# Substitutions in a minibinder against ribosomal protein L30

A phenylalanine next to a proline in a surface loop marks the binding site on 50S ribosomal protein L30 from a Candidatus Woesearchaeota archaeon.

Target sequence: MMAKKITKDVSAEIKGLLKEGKLVIGTSSVLKGLRSGRISRVFVSSNCPADVKEDIDNYSKLAGAEIVQLKYPNEELGDMCKKPFSISVLGVSKE

Starting minibinder, 64 residues: SIEALLRALFALMRREGVAVKNEDFAEEGYQRVTGAPSEAEARRLFRELRAEALERIRRFRRRQ

This is the structural model for those sequences.
Amino acid sequence: MMAKKITKDVSAEIKGLLKEGKLVIGTSSVLKGLRSGRISRVFVSSNCPADVKEDIDNYSKLAGAEIVQLKYPNEELGDMCKKPFSISVLGVSKE
Amino acid sequence: SIEALLRALFALMRREGVAVKNEDFAEEGYQRVTGAPSEAEARRLFRELRAEALERIRRFRRRQ
């Protein structure tokens, strides 16, 4: 495997962050966290609405947070986080 | 079970086309209901959540 030292399984990363309690779920919560400087990375589903994505892009640039565009639709992210609803936006808490 | 009720409500919202724009509502509601200190309080909070979800569905239908 060519990229072993930086190899990521995004699904495994998200599940690990969930277990550690470091995931912020939902657009409003992520935007609030970005404004307060508490979020370092944002994951965006493949089918995230464009207006939501634009807000995330703008606030992430201002906060210096990394944006990760996922290939998973929001239903799969919901399943990944063991929630009975779709999730278009996830944030990684610095703490 | 309260979990089954939540699943049914969120499935209804998905079927009605309002789920994507209401993910924060769903997360907040889920946390509030599942974190309630008693079954009675959980069911009371669920009824409030359901009422609000139905109102969001009605508003969406009016815009169609």

That phenylalanine is target F85, and the site also takes in target I25 to S29 and the surroundings of P49, N74 and S88. All structures and outcomes here are computed, and none has been checked by experiment. Each trial is compared with the baseline, the best design up to that point.

## Trial 1: Y30R

What happens when arginine replaces a tyrosine in binder helix 2?

Result: The modelled interaction gets much weaker. Binder Y30 rests against target K83, P84 and F85, whereas the variant cannot be placed reliably. Arginine probably suits this patch poorly, lacking a ring and bringing positive charge near a lysine. The starting design stays.

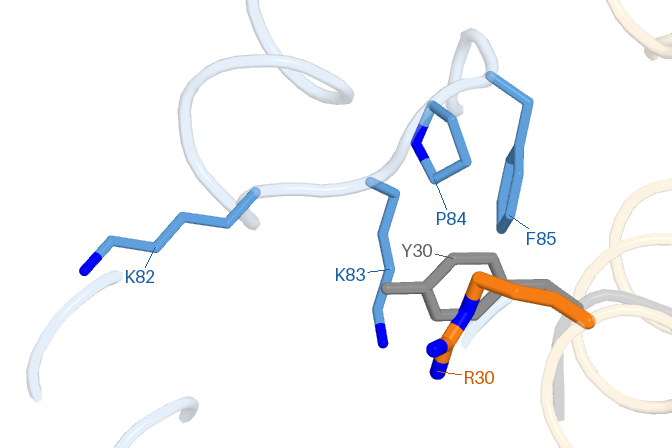
Y30R beside target K83, P84 and F85, with the old side chain gray, the new one orange and target residues blue. Throughout, dashed lines are the polar contacts of just the one model drawn; the description keeps to bonds found in a majority of the models.

## Trial 2: K21M

How does methionine compare with lysine in helix 2?

Result: It weakens the modelled interaction, so K21 remains. The lysine touches target P49 and forms a salt bridge with target D51. No dependable pose emerges for the variant, but methionine's inability to pair with that acid is a plausible cause.

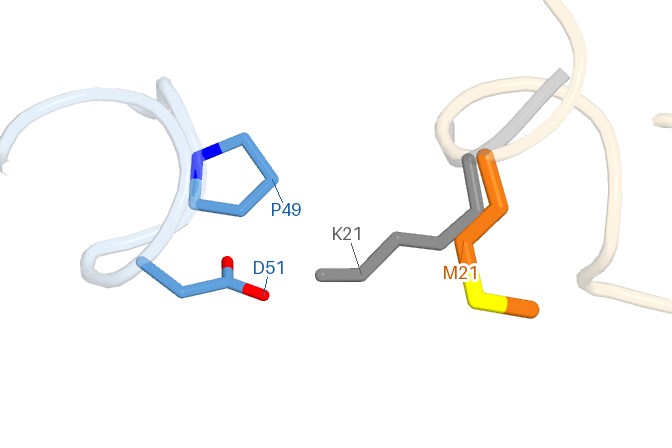
K21M with target P49 and D51.

## Trial 3: D24G/E27F

What if two acids in helix 2 become glycine and phenylalanine?

Result: The modelled interaction gets weaker, and the pair is dropped. Binder D24 hydrogen-bonds to the backbone of target T27 and S28, while binder E27 lies against target F85. The variant's placement is uncertain. Glycine removes a hydrogen-bonding side chain and may loosen the helix, though either substitution could be responsible.

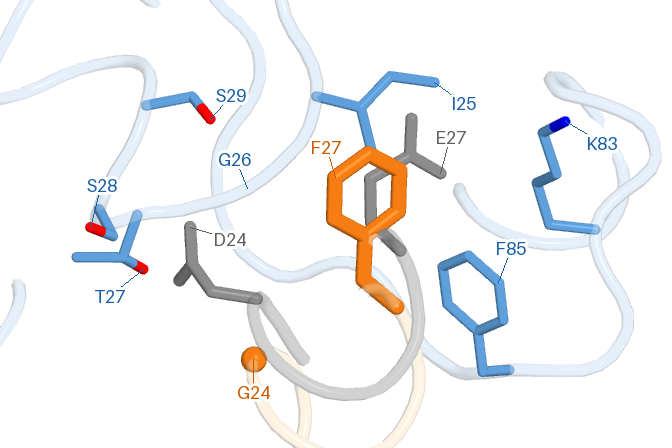
D24G/E27F near target T27, S28 and F85.

## Trial 4: V20D/K21R

What follows from placing aspartate and arginine side by side in helix 2?

Result: The modelled interaction strengthens, and both enter the baseline. Binder V20 touched only target P49. In a shifted pose, D20 keeps that contact, meets target V52, and hydrogen-bonds to target S88 and, through its own backbone, T27. Binder R21 forms salt bridges with target D51 and D55, while binder E23 moves from target S86 and I87 toward G26, T27 and F85. The added polar contacts may help, but the credit cannot be divided between the substitutions.

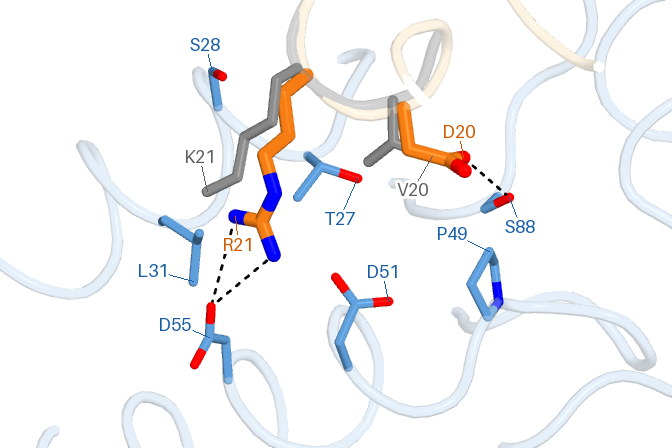
V20D/K21R with target T27, P49, D51, D55 and S88, the old binder superimposed on the new pose.

## Trial 5: R21P

How does proline fare at binder position 21?

Result: A weaker modelled interaction leaves R21 in place. Arginine's salt bridges and its backbone hydrogen bond to target S28 give way to no lasting contact. The pose shifts, and binder D20 loses target P49, V52 and S88. Proline has neither a charge nor a backbone NH, and both absences may matter.

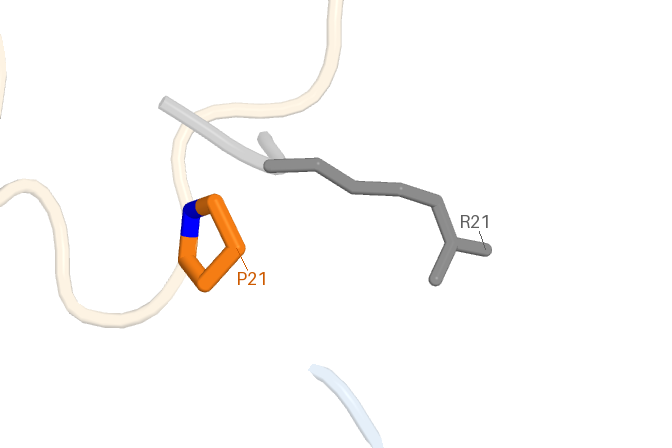
R21P, with the old binder overlaid on the new pose.

## Trial 6: E23M

What does exchanging glutamate for methionine in helix 2 do?

Result: The modelled interaction becomes far weaker, and E23 is kept. The glutamate touches target G26 and F85 and accepts a hydrogen bond from the backbone of target T27. Methionine is a poor acceptor, which may explain why the variant finds no convincing pose.

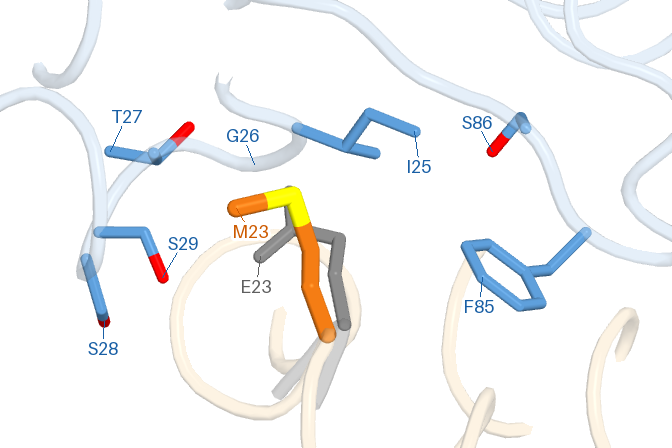
E23M laid onto the earlier pose, near target G26, T27 and F85.

## Trial 7: D20Q

What if binder position 20 carries a longer, neutral amide?

Result: The modelled interaction gets much stronger, and Q20 joins the baseline. Where aspartate bonded to target T27 and S88, glutamine bonds to the backbone of target N47, still touching P49. As the pose shifts, binder E23 leaves target G26 and T27 and gains hydrogen bonds to target N74 and S86. This arrangement appears to outweigh the lost salt bridge between binder R21 and target D55.

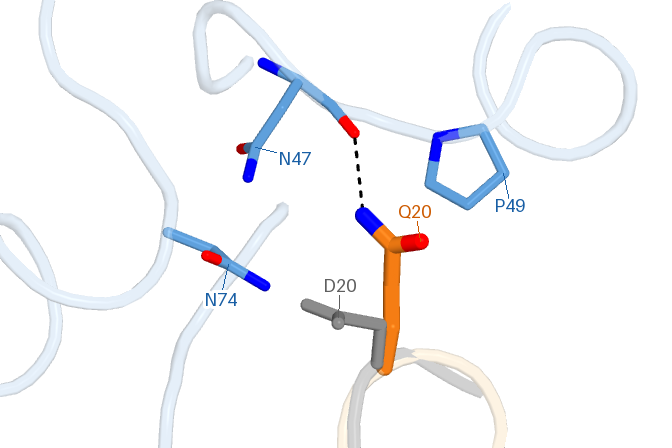
D20Q with target N47, P49 and N74, the old binder superimposed on the new pose.

## Trial 8: E23T

How does a short, branched threonine do at binder position 23?

Result: It sharply weakens the modelled interaction and is set aside. E23 hydrogen-bonds to target N74, S86 and S88. Threonine still touches the first two but bonds only to S88, suggesting that it lacks the reach and the carboxylate to link this polar cluster.

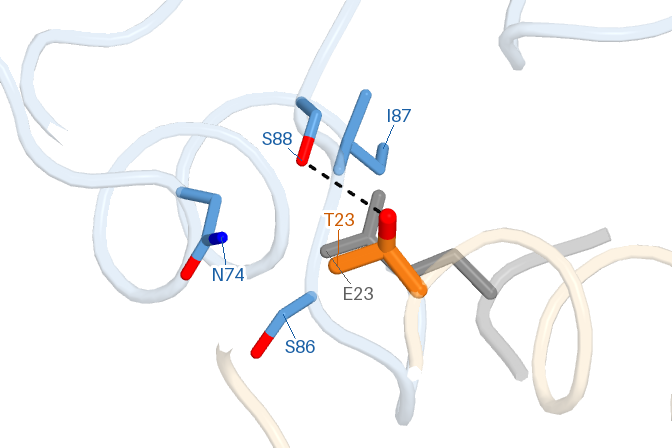
E23T among target N74, S86, I87 and S88.

## Trial 9: E23K

What comes of reversing the charge at the same position?

Result: Again the modelled interaction is far weaker, and E23 stays. The variant has no trustworthy pose. Lysine is long but its charged tip cannot accept hydrogen bonds, so it probably cannot replace glutamate among target N74, S86 and S88.

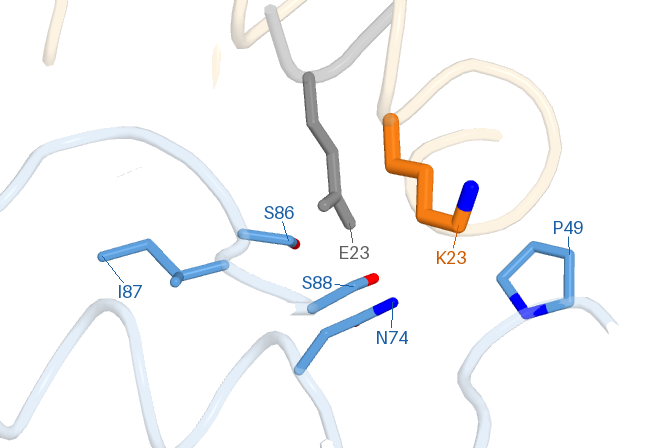
E23K near target N74, S86 and S88.

## Trial 10: Y30D

What is the effect of aspartate at binder position 30?

Result: The modelled interaction weakens greatly, so Y30 is retained. Its ring lies on target P84 and F85, while the variant cannot be positioned with confidence. Since both charges fare badly here, the patch seems to prefer a broad, largely nonpolar partner.

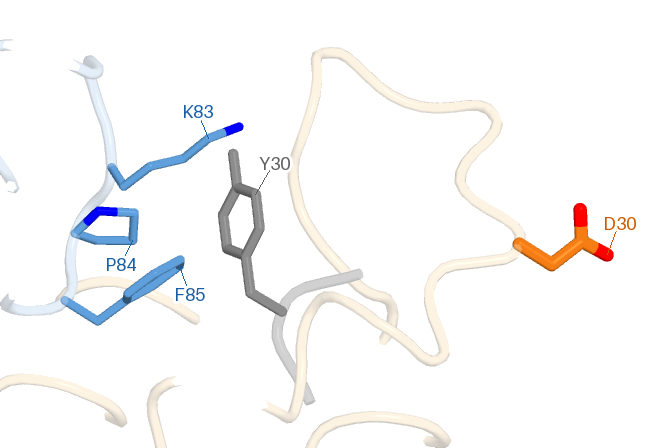
Y30D laid onto the earlier pose, beside target K83, P84 and F85.

## Trial 11: Q20A

What happens with alanine at binder position 20?

Result: The modelled interaction is much weaker, and the baseline keeps Q20. Alanine touches target P49 and bonds through its backbone to target T27, but the bond to target N47 disappears. The pose shifts, and binder E23 loses its bonds to target N74 and S86. Glutamine may therefore help hold the binder where E23 can reach them.

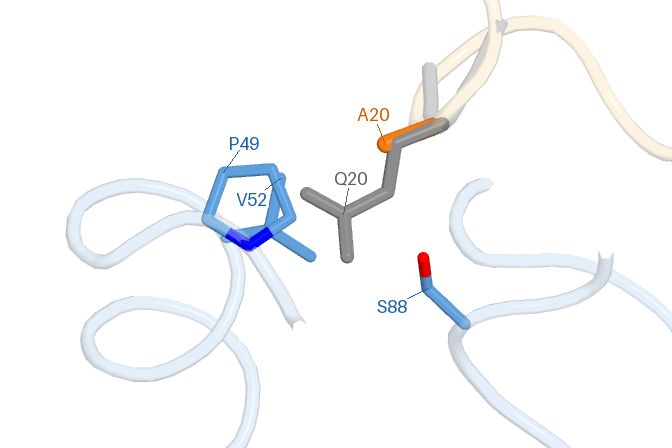
Q20A with target P49, V52 and S88, the old binder overlaid on the new pose.

## Trial 12: A26Y

How does the design respond when an alanine in helix 2 becomes tyrosine?

Result: Its modelled interaction gets far weaker, so A26 stays. Alanine's methyl group sits against target F85, and there may be no room for a ring. Without a reliable pose for the variant, crowding remains an inference.

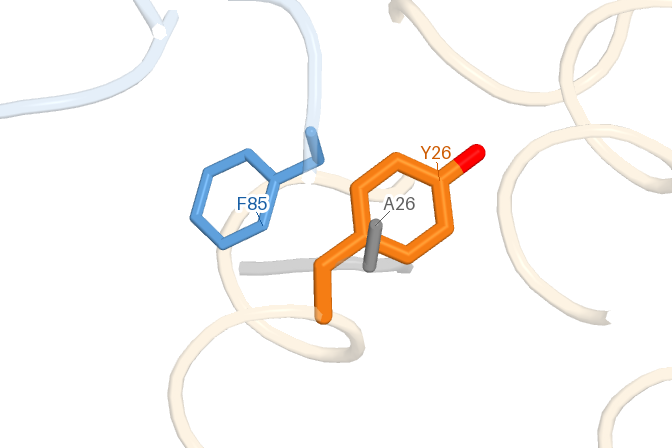
A26Y next to target F85.

## Trial 13: F10L

What if leucine replaces phenylalanine in binder helix 1?

Result: The modelled interaction weakens markedly, and F10 is kept. Phenylalanine contacts target P84 and F85, but leucine reaches only P84. Elsewhere, binder R14 parts from target E75, binder R21 loses its bridge to target D51, and binder E23 loses its bond to target S86. The larger aromatic side chain may steady the wider interface.

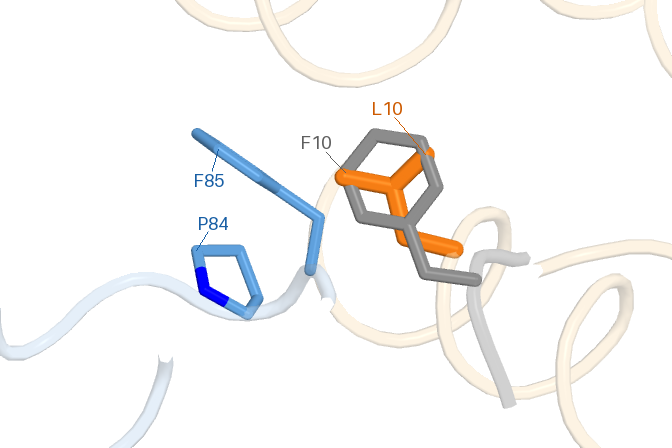
F10L with target P84 and F85.

## Trial 14: R21I/D24H

What do isoleucine and histidine do together in helix 2?

Result: They make the modelled interaction much weaker, and neither is adopted. In the baseline, binder R21 pairs with target D51, and binder D24 bonds to the backbone of target T27 and S28. Losing these charged groups could explain the variant's uncertain placement, but their separate effects are unknown.

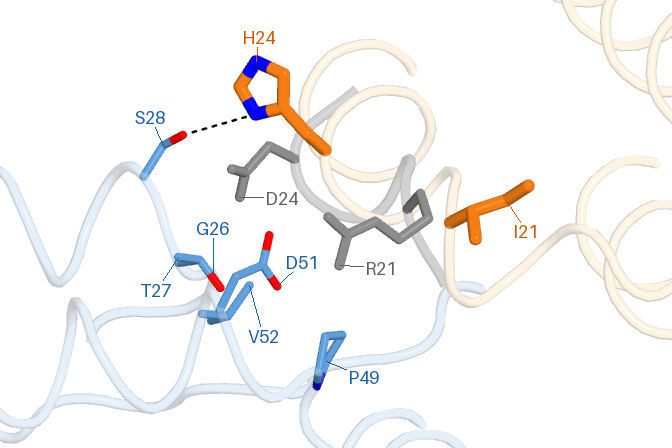
R21I/D24H near target T27, S28, P49 and D51.

## Trial 15: E27Q

What changes when glutamate at binder position 27 becomes its amide counterpart?

Result: The modelled interaction grows stronger, and Q27 is carried forward. It keeps the contact with target F85, adds one with target I25, and hydrogen-bonds to the I25 backbone. An amide can donate to a backbone carbonyl, which a carboxylate cannot, and this may explain the gain. Binder R14 also gains a bond to the backbone of target P84, while binder D24 loses its bond to target T27.

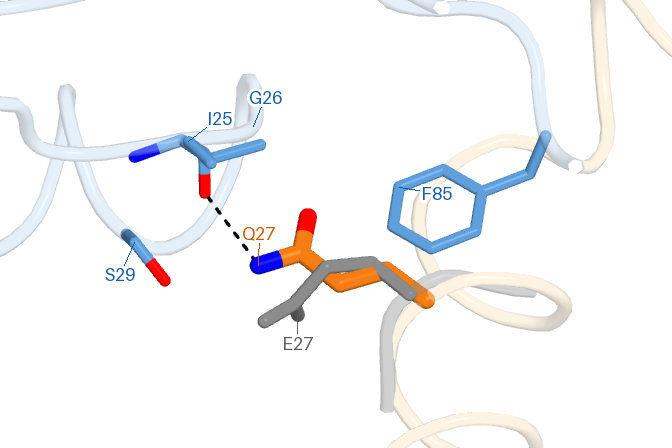
E27Q with target I25, G26, S29 and F85.

## Trial 16: R7K

How does lysine compare with arginine in helix 1?

Result: The modelled interaction is essentially unchanged, and R7 stays. Arginine leans on target P84, whereas lysine only grazes it, suggesting that this contact contributes little.

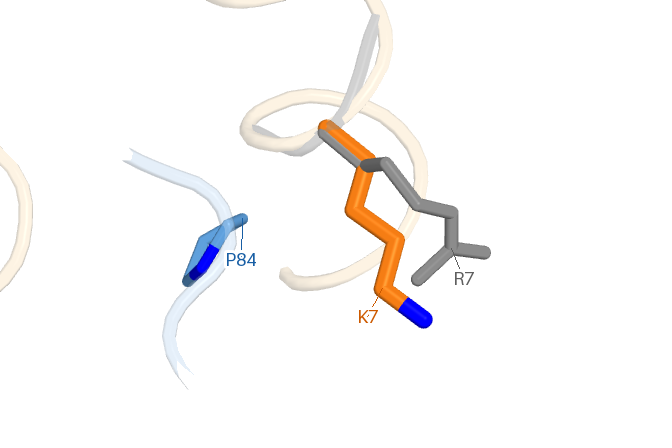
R7K beside target P84.

## The design with V20Q/K21R/E27Q

The best design overall carries V20Q/K21R/E27Q. Its modelled interaction is much stronger than that of the start, and its interface is predicted with confidence.

Final sequence: SIEALLRALFALMRREGVAQRNEDFAQEGYQRVTGAPSEAEARRLFRELRAEALERIRRFRRRQ

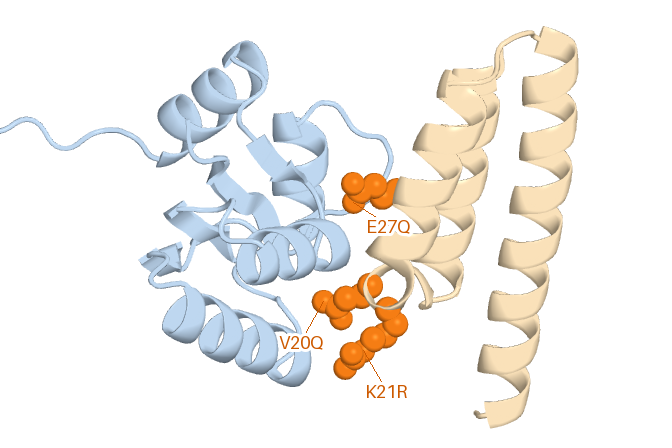
The final complex, with the target pale blue, the binder pale orange and the V20Q/K21R/E27Q side chains as orange spheres.

Around target P84 and F85, the predictions favor aromatic rings at binder positions 10 and 30, with a small alanine at 26. Across the polar part of the site, they favor glutamate at binder position 23 to link target N74, S86 and S88, and glutamines at binder positions 20 and 27 to reach the backbone of target N47 and I25. A positive side chain at binder position 21 suits target D51. Binder D24 seems worth keeping, although it was changed only in pairs, and position 7 accepts arginine or lysine.

The predictions argue against a charge at binder position 30, bulk at 26, a smaller side chain at 10 or 20, a nonpolar residue at 21, and a nonpolar, short or positive replacement for E23.